Mutations in a minibinder against a Bacteroidales AbiEi family antitoxin domain

The binder covers a surface made of an exposed strand, the loops around it and an adjoining helical patch rich in lysine and arginine. This surface belongs to a type IV toxin-antitoxin system AbiEi family antitoxin domain-containing protein from Bacteroidales. Every structure and every effect on binding described here comes from computation, with no experiment behind it.

The target sequence is: METNKDMLKDGFIKSRDTDKKSYRKLLHATKVGEVTRLKRGVYATEDALANTMIDVEKIVPGGILCLYSAWNFYEMTTQTPSAYFIAINRDRKVVVPDFPDIQLVYQNANILSIGCIETQIQDFKVSIYNKERCVCDAIKYRNKIGIDVMAEVLSSYLKASGRNIELLRTYAEQLRVLSSLRRYLEIQL

The starting binder, 67 residues long, is: MTEEEKRAIVRAAYEFFERWLEENAPLIERLEKEAREEGDKNAASHFWSIGADYYDGYYQAKGYLSR

Co-folded model of the target and the binder:
Amino acid sequence: METNKDMLKDGFIKSRDTDKKSYRKLLHATKVGEVTRLKRGVYATEDALANTMIDVEKIVPGGILCLYSAWNFYEMTTQTPSAYFIAINRDRKVVVPDFPDIQLVYQNANILSIGCIETQIQDFKVSIYNKERCVCDAIKYRNKIGIDVMAEVLSSYLKASGRNIELLRTYAEQLRVLSSLRRYLEIQL
Amino acid sequence: MTEEEKRAIVRAAYEFFERWLEENAPLIERLEKEAREEGDKNAASHFWSIGADYYDGYYQAKGYLSR
């Protein structure tokens, strides 16, 4: 953990910890977009926001990181996620806060848990889809995310060590994308 | 039920999904973007998922008819 004032705060600044001159600078930095106001009296730099993992379970109980968020975690795309992509049961009603940016992905209960694992990111236990589910989702959602992104995810998976083709085939069948997976595999190979 | 009868049911669904997507996919995408710009993230998430579900239905029906 870094120890200077900005690193001690991890790029977060509370207005009550500032004097009048520093507070005026903080307000100006916010106005010009150098920091973002998260709530009353709390501000953050863009770098702090980009590097801070949120406690997903508190915001979206039972949520699972998916799509761009999971692809970014596994370094399967060059795309930076525009929001936290979180899969939930389509019957759930969740109030999403103004910050952080969250995209809910509503799914049927019968597929929600496929490939779900728990991992530790920073100080938080996080539910996330494994790499094989990530590939299946790239195919399943290709019309929303784009064929180029789907191809990037698939290619990245196939090139990596530790891939599990048998598990990928099993998930693809359960998610009903097996025929599509086979076609795209023929193109990539 | 005969296979011919099953395929007729699935074809009706396929044609419904296809028509809906042709008519409404750009509109649902615009609704998503507008909701996000207005800060209504729940509405944006619903519009995103509705569009995705119609593509999923289309592909499921197409897959069955390709058997």
């Amino acid at each position: 953990m870094e120890t200077n004032k900005d690193m001690l705060k991890d790029g977060f600044i509370k207005s009550r910890d500032t004097d009048k001159k520093s507070y005026r600078k903080l307000l100006h930095a916010t106005k010009v977009g150098e920091v973002t106001r998260l709530k009353r009296g709390v501000y953050a730099t863009e770098d702090a926001l980009a590097n801070t993992m949120i406690d997903v379970e508190k915001i979206v109980p039972g949520g699972i990181l998916c799509l761009y968020s999971a692809w970014n975690f596994y370094e399967m795309t060059t795309q930076t996620p525009s929001a936290y992509f979180i899969a939930i049961n389509r019957d759930r009603k969740v109030v999403v806060p103004d910050f952080p940016d969250i995209q809910l992905v509503y799914q049927n209960a019968n597929i929600l848990s496929i490939g779900c694992i728990e991992t530790q990111i920073q100080d938080f236990k996080v539910s996330i889809y494994n790499k094989e589910r990530c590939v299946c989702d790239a195919i399943k959602y290709r019309n929303k995310i784009g064929i180029d992104v789907m191809a990037e995810v698939l290619s990245s998976y196939l090139k990596a060590s530790g891939r599990n083709i048998e598990l990928l085939r099993t998930y693809a069948e359960q998610l009903r994308v097996l025929s599509s997976l086979r076609r795209y595999l023929e193109i990539q190979l | 039920m005969t296979e011919e009868e099953k395929r007729a049911i699935v074809r009706a669904a396929y044609e419904f999904f296809e028509r809906w997507l042709e008519e409404n996919a750009p509109l649902i995408e615009r609704l998503e973007k507008e909701a996000r710009e207005e800060g209504d993230k729940n509405a944006a998430s619903h519009f995103w998922s509705i569009g995705a579900d119609y593509y999923d239905g289309y592909y499921q029906a197409k897959g069955y008819l390709s058997r």

The binder lays its second helix across the site, with a little support from its first. Each mutant is made from the parent sequence, meaning the best design up to that point, and is compared with it.

The first mutant changes A to M at position 52, where the binder's alanine rests against target Y141. The substitution is predicted to reduce affinity for the target. The methionine cannot be placed reliably in the model, so there are no contacts to explain the loss.

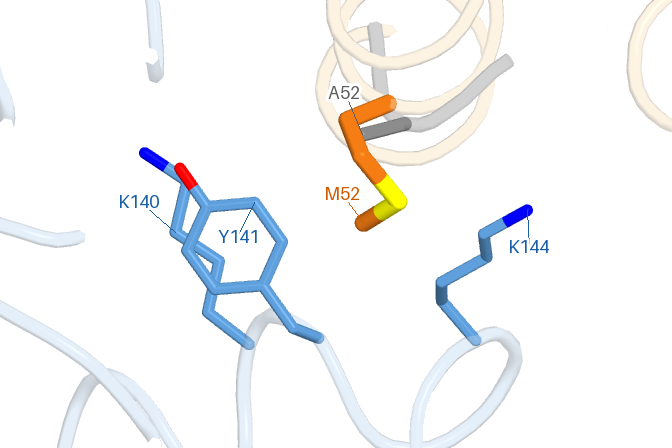
A to M at position 52 beside target K140, Y141 and K144, with the old side chain in gray, the new one in orange and target residues in blue. In every panel, a dashed line is a polar contact in that particular model; the description keeps to bonds found in a majority of the models.

Binder W48 lies among target L67, Q103, V105, Y141 and K144, where the strand meets the helical patch. With W to Y at position 48, predicted binding goes down. Tyrosine keeps the other partners but loses V105. Its smaller ring and polar hydroxyl may be a poorer match for this partly hydrophobic surface.

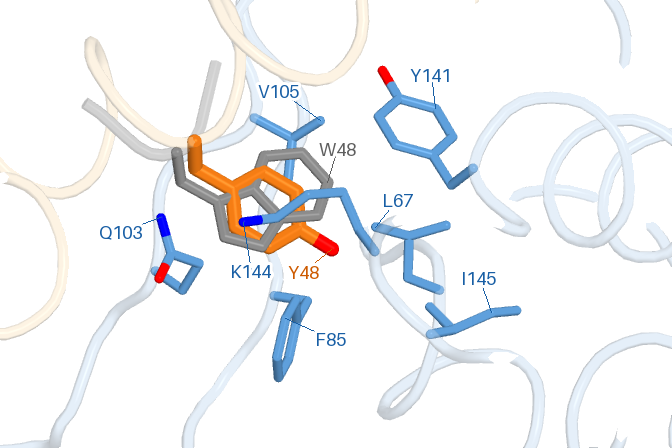
W to Y at position 48, with target L67, F85, Q103, V105, Y141, K144 and I145.

W to F at position 48 puts a plain aromatic ring among the same target residues. This seems not to matter for computed binding, and the parent sequence keeps its tryptophan. Phenylalanine reaches all the same partners, V105 included, which suggests that a smaller ring can serve as long as it covers the patch.

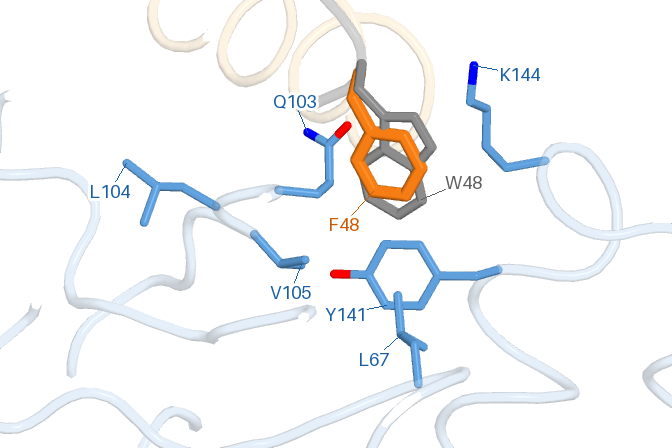
W to F at position 48, with target L67, Q103, V105, Y141 and K144.

S to E at position 45 replaces a serine that hydrogen bonds to target Q103 and to the backbone of L104, while sitting close against L104. Relative to the parent sequence, the mutant is predicted to be a far poorer binder. The model gives no dependable placement for the glutamate. A long, charged side chain plausibly has too little room where the helix runs so near the strand.

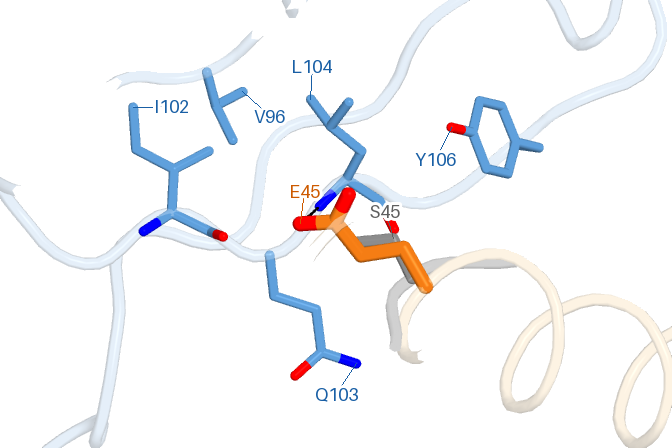
S to E at position 45, with target V96, I102, Q103, L104 and Y106.

Farther along the helix, binder Q60 leans on target R176. If Q to M at position 60 is applied, binding is expected to stay flat. Methionine leans on R176 too, so the contact may depend more on side-chain length than on the amide. The glutamine stays.

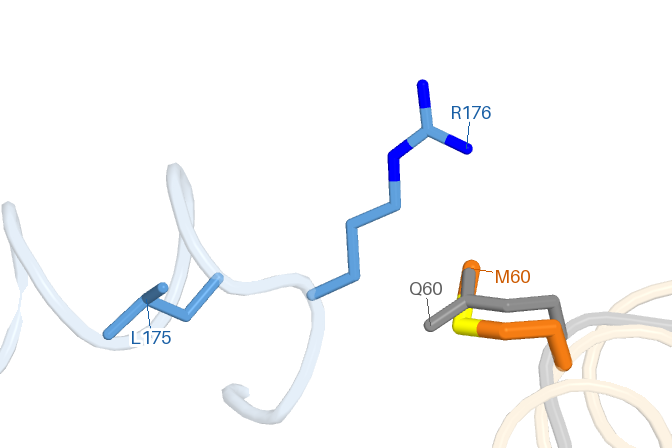
Q to M at position 60, with target L175 and R176.

S to N at position 49 alters a serine that touches target Y106 and hydrogen bonds to its backbone. The prediction is that this is probably a better binder, and it becomes the parent sequence. Asparagine keeps those contacts and adds a hydrogen bond to the backbone of target L104. Its amide can both donate and accept, which likely suits the exposed edge of a strand. The gain comes even though binder E32 loses its salt bridge to target K144 and binder H46 its hydrogen bond to Y106.

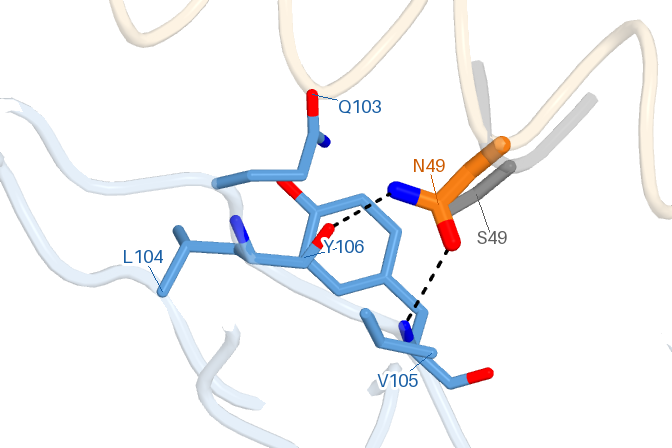
S to N at position 49, with target Q103, L104, V105 and Y106.

The next mutant combines H to R at position 46, W to F at position 48 and G to I at position 51. In the parent sequence H46 rests on target Y106, W48 occupies the patch around target L67 and Y141, and G51 only grazes target K144. Together the substitutions are predicted to reduce affinity sharply. R46 gains a hydrogen bond to Y106 and I51 still only grazes K144, but F48 loses L67, V105 and Y141. Elsewhere the E32 salt bridge returns and binder K41 settles against target D101. The lost hydrophobic packing is a likely contributor, though this mutant alone cannot assign the blame.

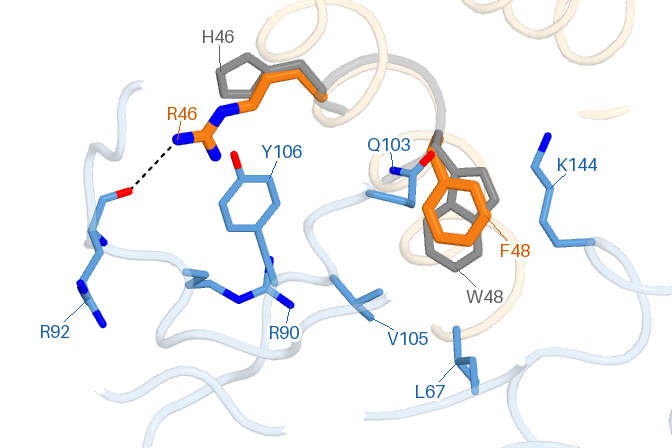
W to F at position 48 and H to R at position 46, with target L67, R90, R92, Q103, V105, Y106 and K144.

W to F at position 48 is now made alone, on the parent sequence carrying N49, where tryptophan still has all its original partners. Modelled binding goes down. Phenylalanine this time falls short of target L67, which may account for the drop despite the return of the E32 salt bridge. A mutation that is neutral in one background can carry a cost in another.

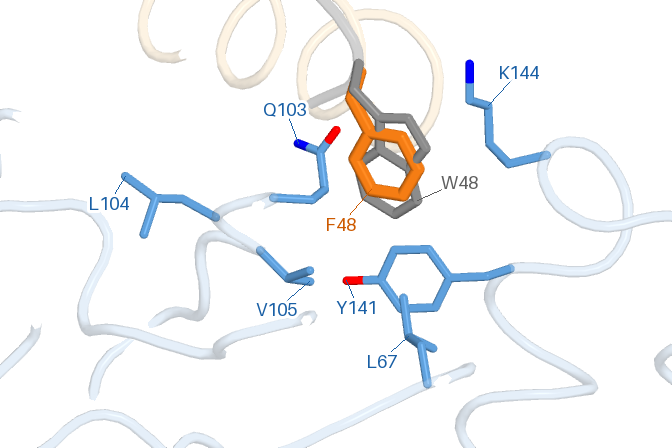
W to F at position 48, with target L67, Q103, L104, V105, Y141 and K144.

H to R at position 46 is also made alone, replacing the histidine that rests on target Y106. It seems to make no difference to predicted binding and is not kept. Arginine holds the packing and adds a hydrogen bond to Y106, perhaps worth little in competition with water. This mutation is therefore unlikely to explain the triple mutant's large loss by itself.

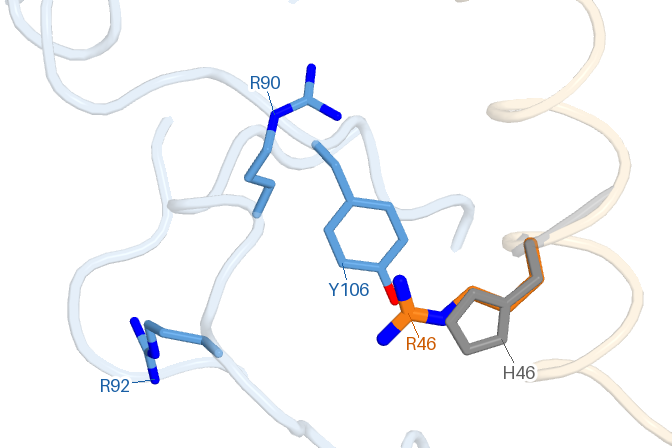
H to R at position 46, with target R90, R92 and Y106.

Y to M at position 55 removes a ring that lies against target N143. Compared with the parent sequence, the mutant is computed to be a poorer binder. Methionine touches both N143 and K144, and the E32 salt bridge reappears, so the contacts do not explain the result. A flat, rigid ring may simply cover this spot better than a flexible chain.

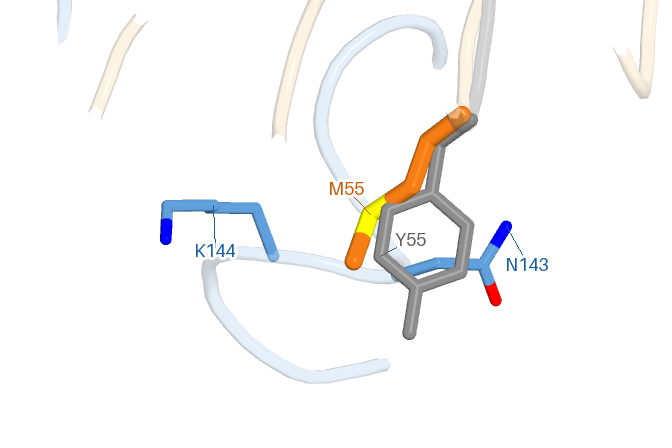
Y to M at position 55, with target N143 and K144.

Binder D53 forms a salt bridge with target R90. If D to S at position 53 is applied, binding is expected to go down. Serine finds no lasting partner on the target, and a regained E32 salt bridge does not make up the difference. The likely cause is the loss of a negative charge facing the arginine.

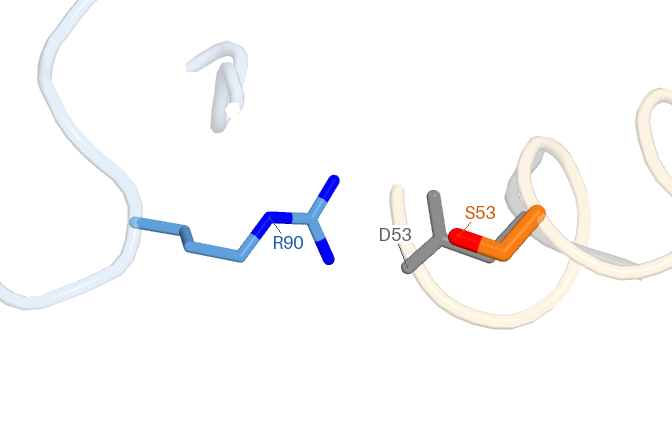
D to S at position 53, with target R90.

E to I at position 29 changes a residue of the first helix that only brushes target K144. By prediction this is probably a neutral change, and it is not carried forward. Isoleucine makes the same glancing contact, suggesting that the position is too peripheral to matter much. Elsewhere the E32 salt bridge forms and binder S45 loses its packing against target L104.

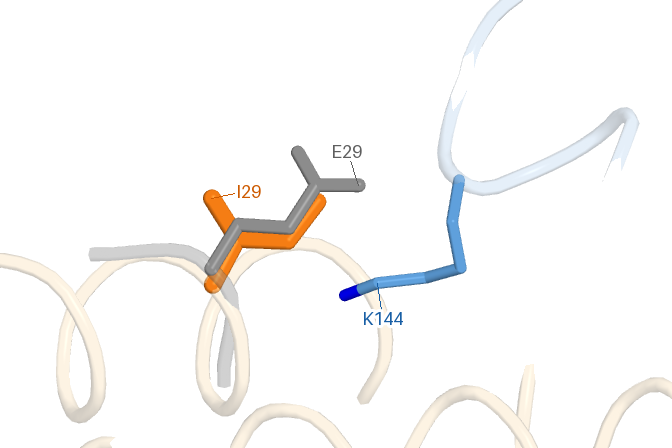
E to I at position 29, with target K144.

A to Q at position 52 replaces an alanine that, in the current parent sequence, touches target Y141 and K144. The substitution is neutral with respect to predicted affinity, so alanine stays. Glutamine keeps Y141, gives up K144 and hydrogen bonds to the backbone of target K140, perhaps an even trade. Size alone thus seems not to explain the earlier methionine result, although that mutant has a different parent sequence.

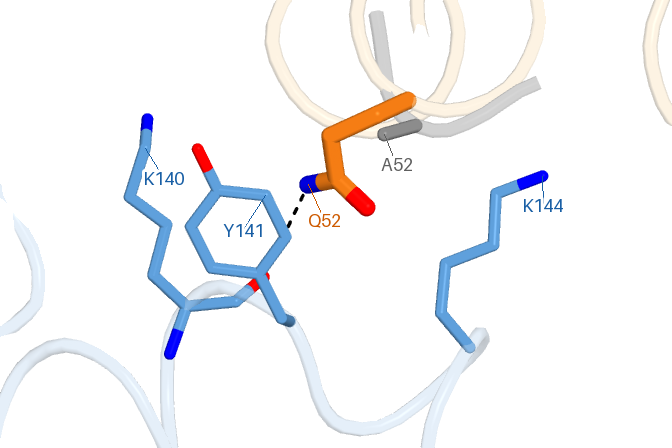
A to Q at position 52, with target K140, Y141 and K144.

Near the end of the second helix, binder G63 has no persistent contact with the target. With G to D at position 63, predicted binding goes up, and the mutant becomes the parent sequence. Aspartate hydrogen bonds to target S179, and its charge probably suits the nearby target arginines. The E32 salt bridge and the hydrogen bond from H46 to target Y106 also return, while S45 loses its packing on target L104.

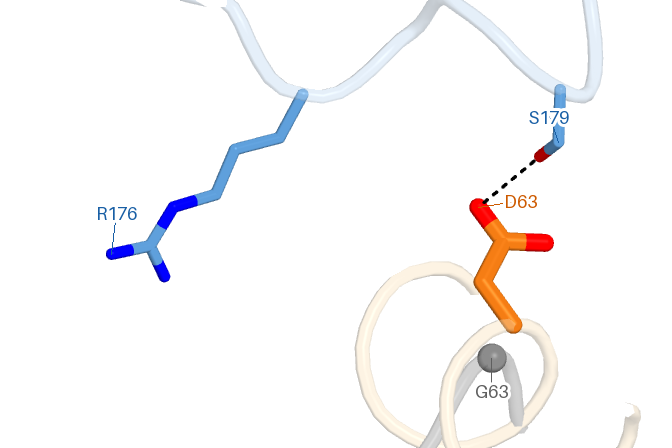
G to D at position 63, with target R176 and S179.

Another mutant combines F to Y at position 17, F to Y at position 47 and Y to W at position 59. Neither phenylalanine has a regular target partner, while Y59 lies against target R142 and N143 and hydrogen bonds to N143. The set seems to help computed binding, and all three mutations enter the parent sequence. The new tyrosines likewise lack regular partners. W59 keeps the R142 packing and the N143 hydrogen bond, but not the N143 packing. Binder A52 gains contact with target K144, and D63 now rests on target S179 and shifts its hydrogen bond to S180. The larger ring may reseat this end of the helix, but no mutant separates its effect from that of the tyrosines.

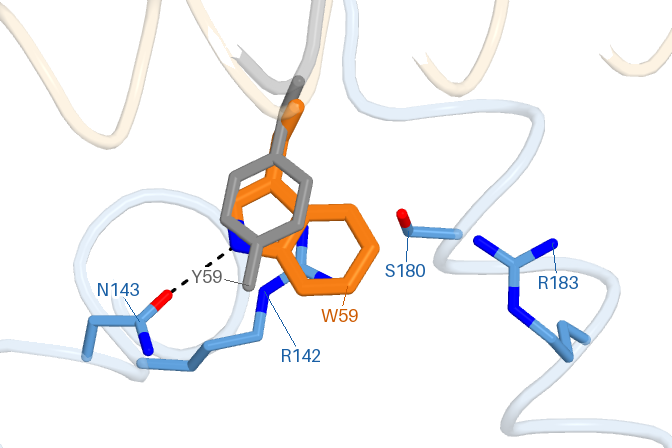
Y to W at position 59, with target R142, N143, S180 and R183.

D to T at position 56 replaces an aspartate that forms a salt bridge with target K140. Relative to the parent sequence, the mutant is modelled as an equivalent binder and is not kept. Threonine packs against K140, binder Q60 gains a hydrogen bond to target R176, and binder K41 moves its packing from target V96 to D98. These changes may offset the lost charge pair.

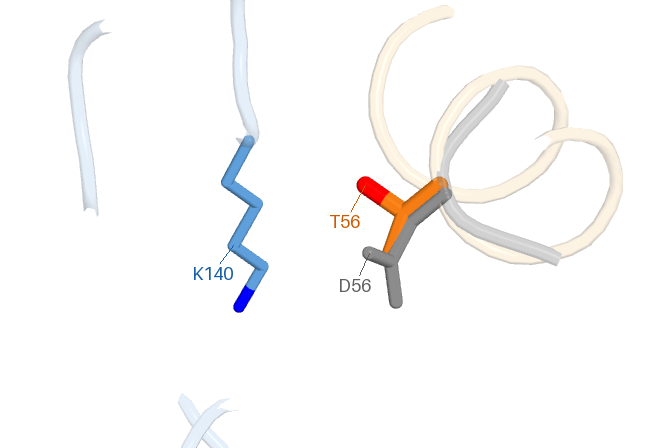
D to T at position 56, with target K140.

Binder G51 makes only marginal contact with target K144. If G to A at position 51 is applied, binding is predicted to stay level, and glycine is retained. Alanine is just as marginal a partner for K144. There appears to be room for a methyl group, which leaves open whether the bulkier isoleucine contributes to the earlier triple mutant's loss.

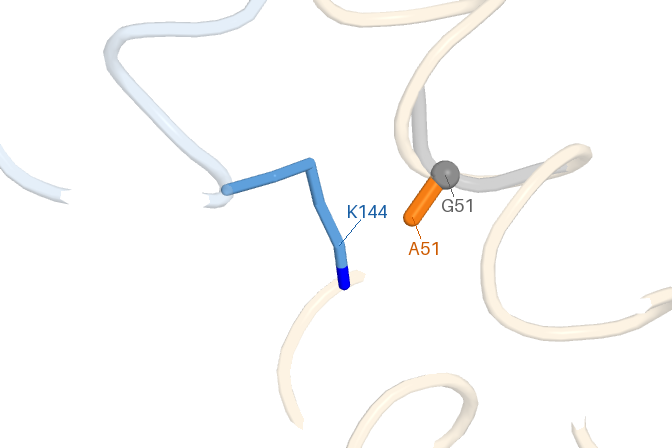
G to A at position 51, with target K144.

R to K at position 36 changes an arginine of the first helix that hydrogen bonds to target Q103. The computation marks this as probably neutral, and the arginine stays. Lysine holds no stable contact with the target, so that hydrogen bond appears to contribute little.

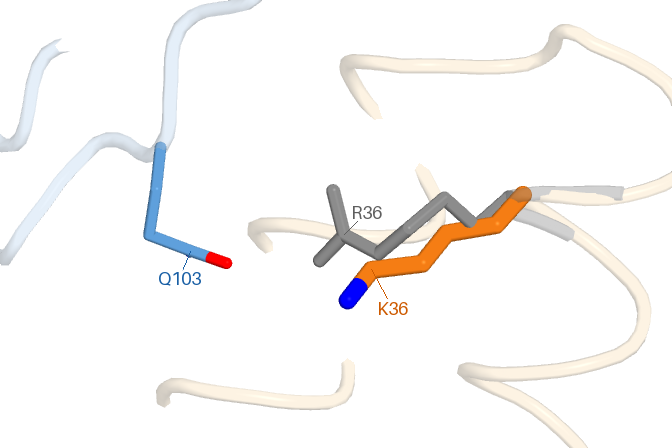
R to K at position 36, with target Q103.

The best design overall carries F to Y at positions 17 and 47, S to N at position 49, Y to W at position 59 and G to D at position 63. It is predicted to bind far better than the starting binder, and its interface is modelled with confidence.

Its sequence is: MTEEEKRAIVRAAYEFYERWLEENAPLIERLEKEAREEGDKNAASHYWNIGADYYDGYWQAKDYLSR

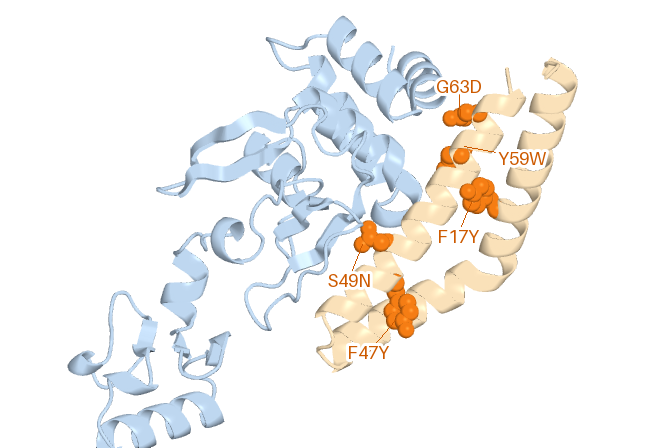
The whole final complex, with the target in pale blue, the binder in pale orange and the side chains that differ from the start as orange spheres.

Against this target, the predictions favor a helix that runs close along the exposed strand. Binder position 45 is suited by a small polar serine facing target Q103 and L104, and position 49 by an asparagine that bridges the backbone of L104 and Y106. Tryptophan is the most dependable residue tried at position 48, where it spans target L67, V105 and Y141. Tyrosine is preferred to methionine at position 55, against target N143. An aromatic residue that can hydrogen bond fits position 59, with tryptophan supported only as part of a combined mutation.

The predictions also favor acidic side chains opposite target arginines: binder D53 pairs with R90, and in the final model D63 pairs with R183 while contacting S179 and S180. Positions 29, 36, 46, 56 and 60 tolerate the single replacements tried, as do position 51 with alanine and position 52 with glutamine. The changes to avoid are glutamate at position 45, smaller rings at 48, methionine at 52 or 55, loss of the acid at 53, and the combination of R46, F48 and I51.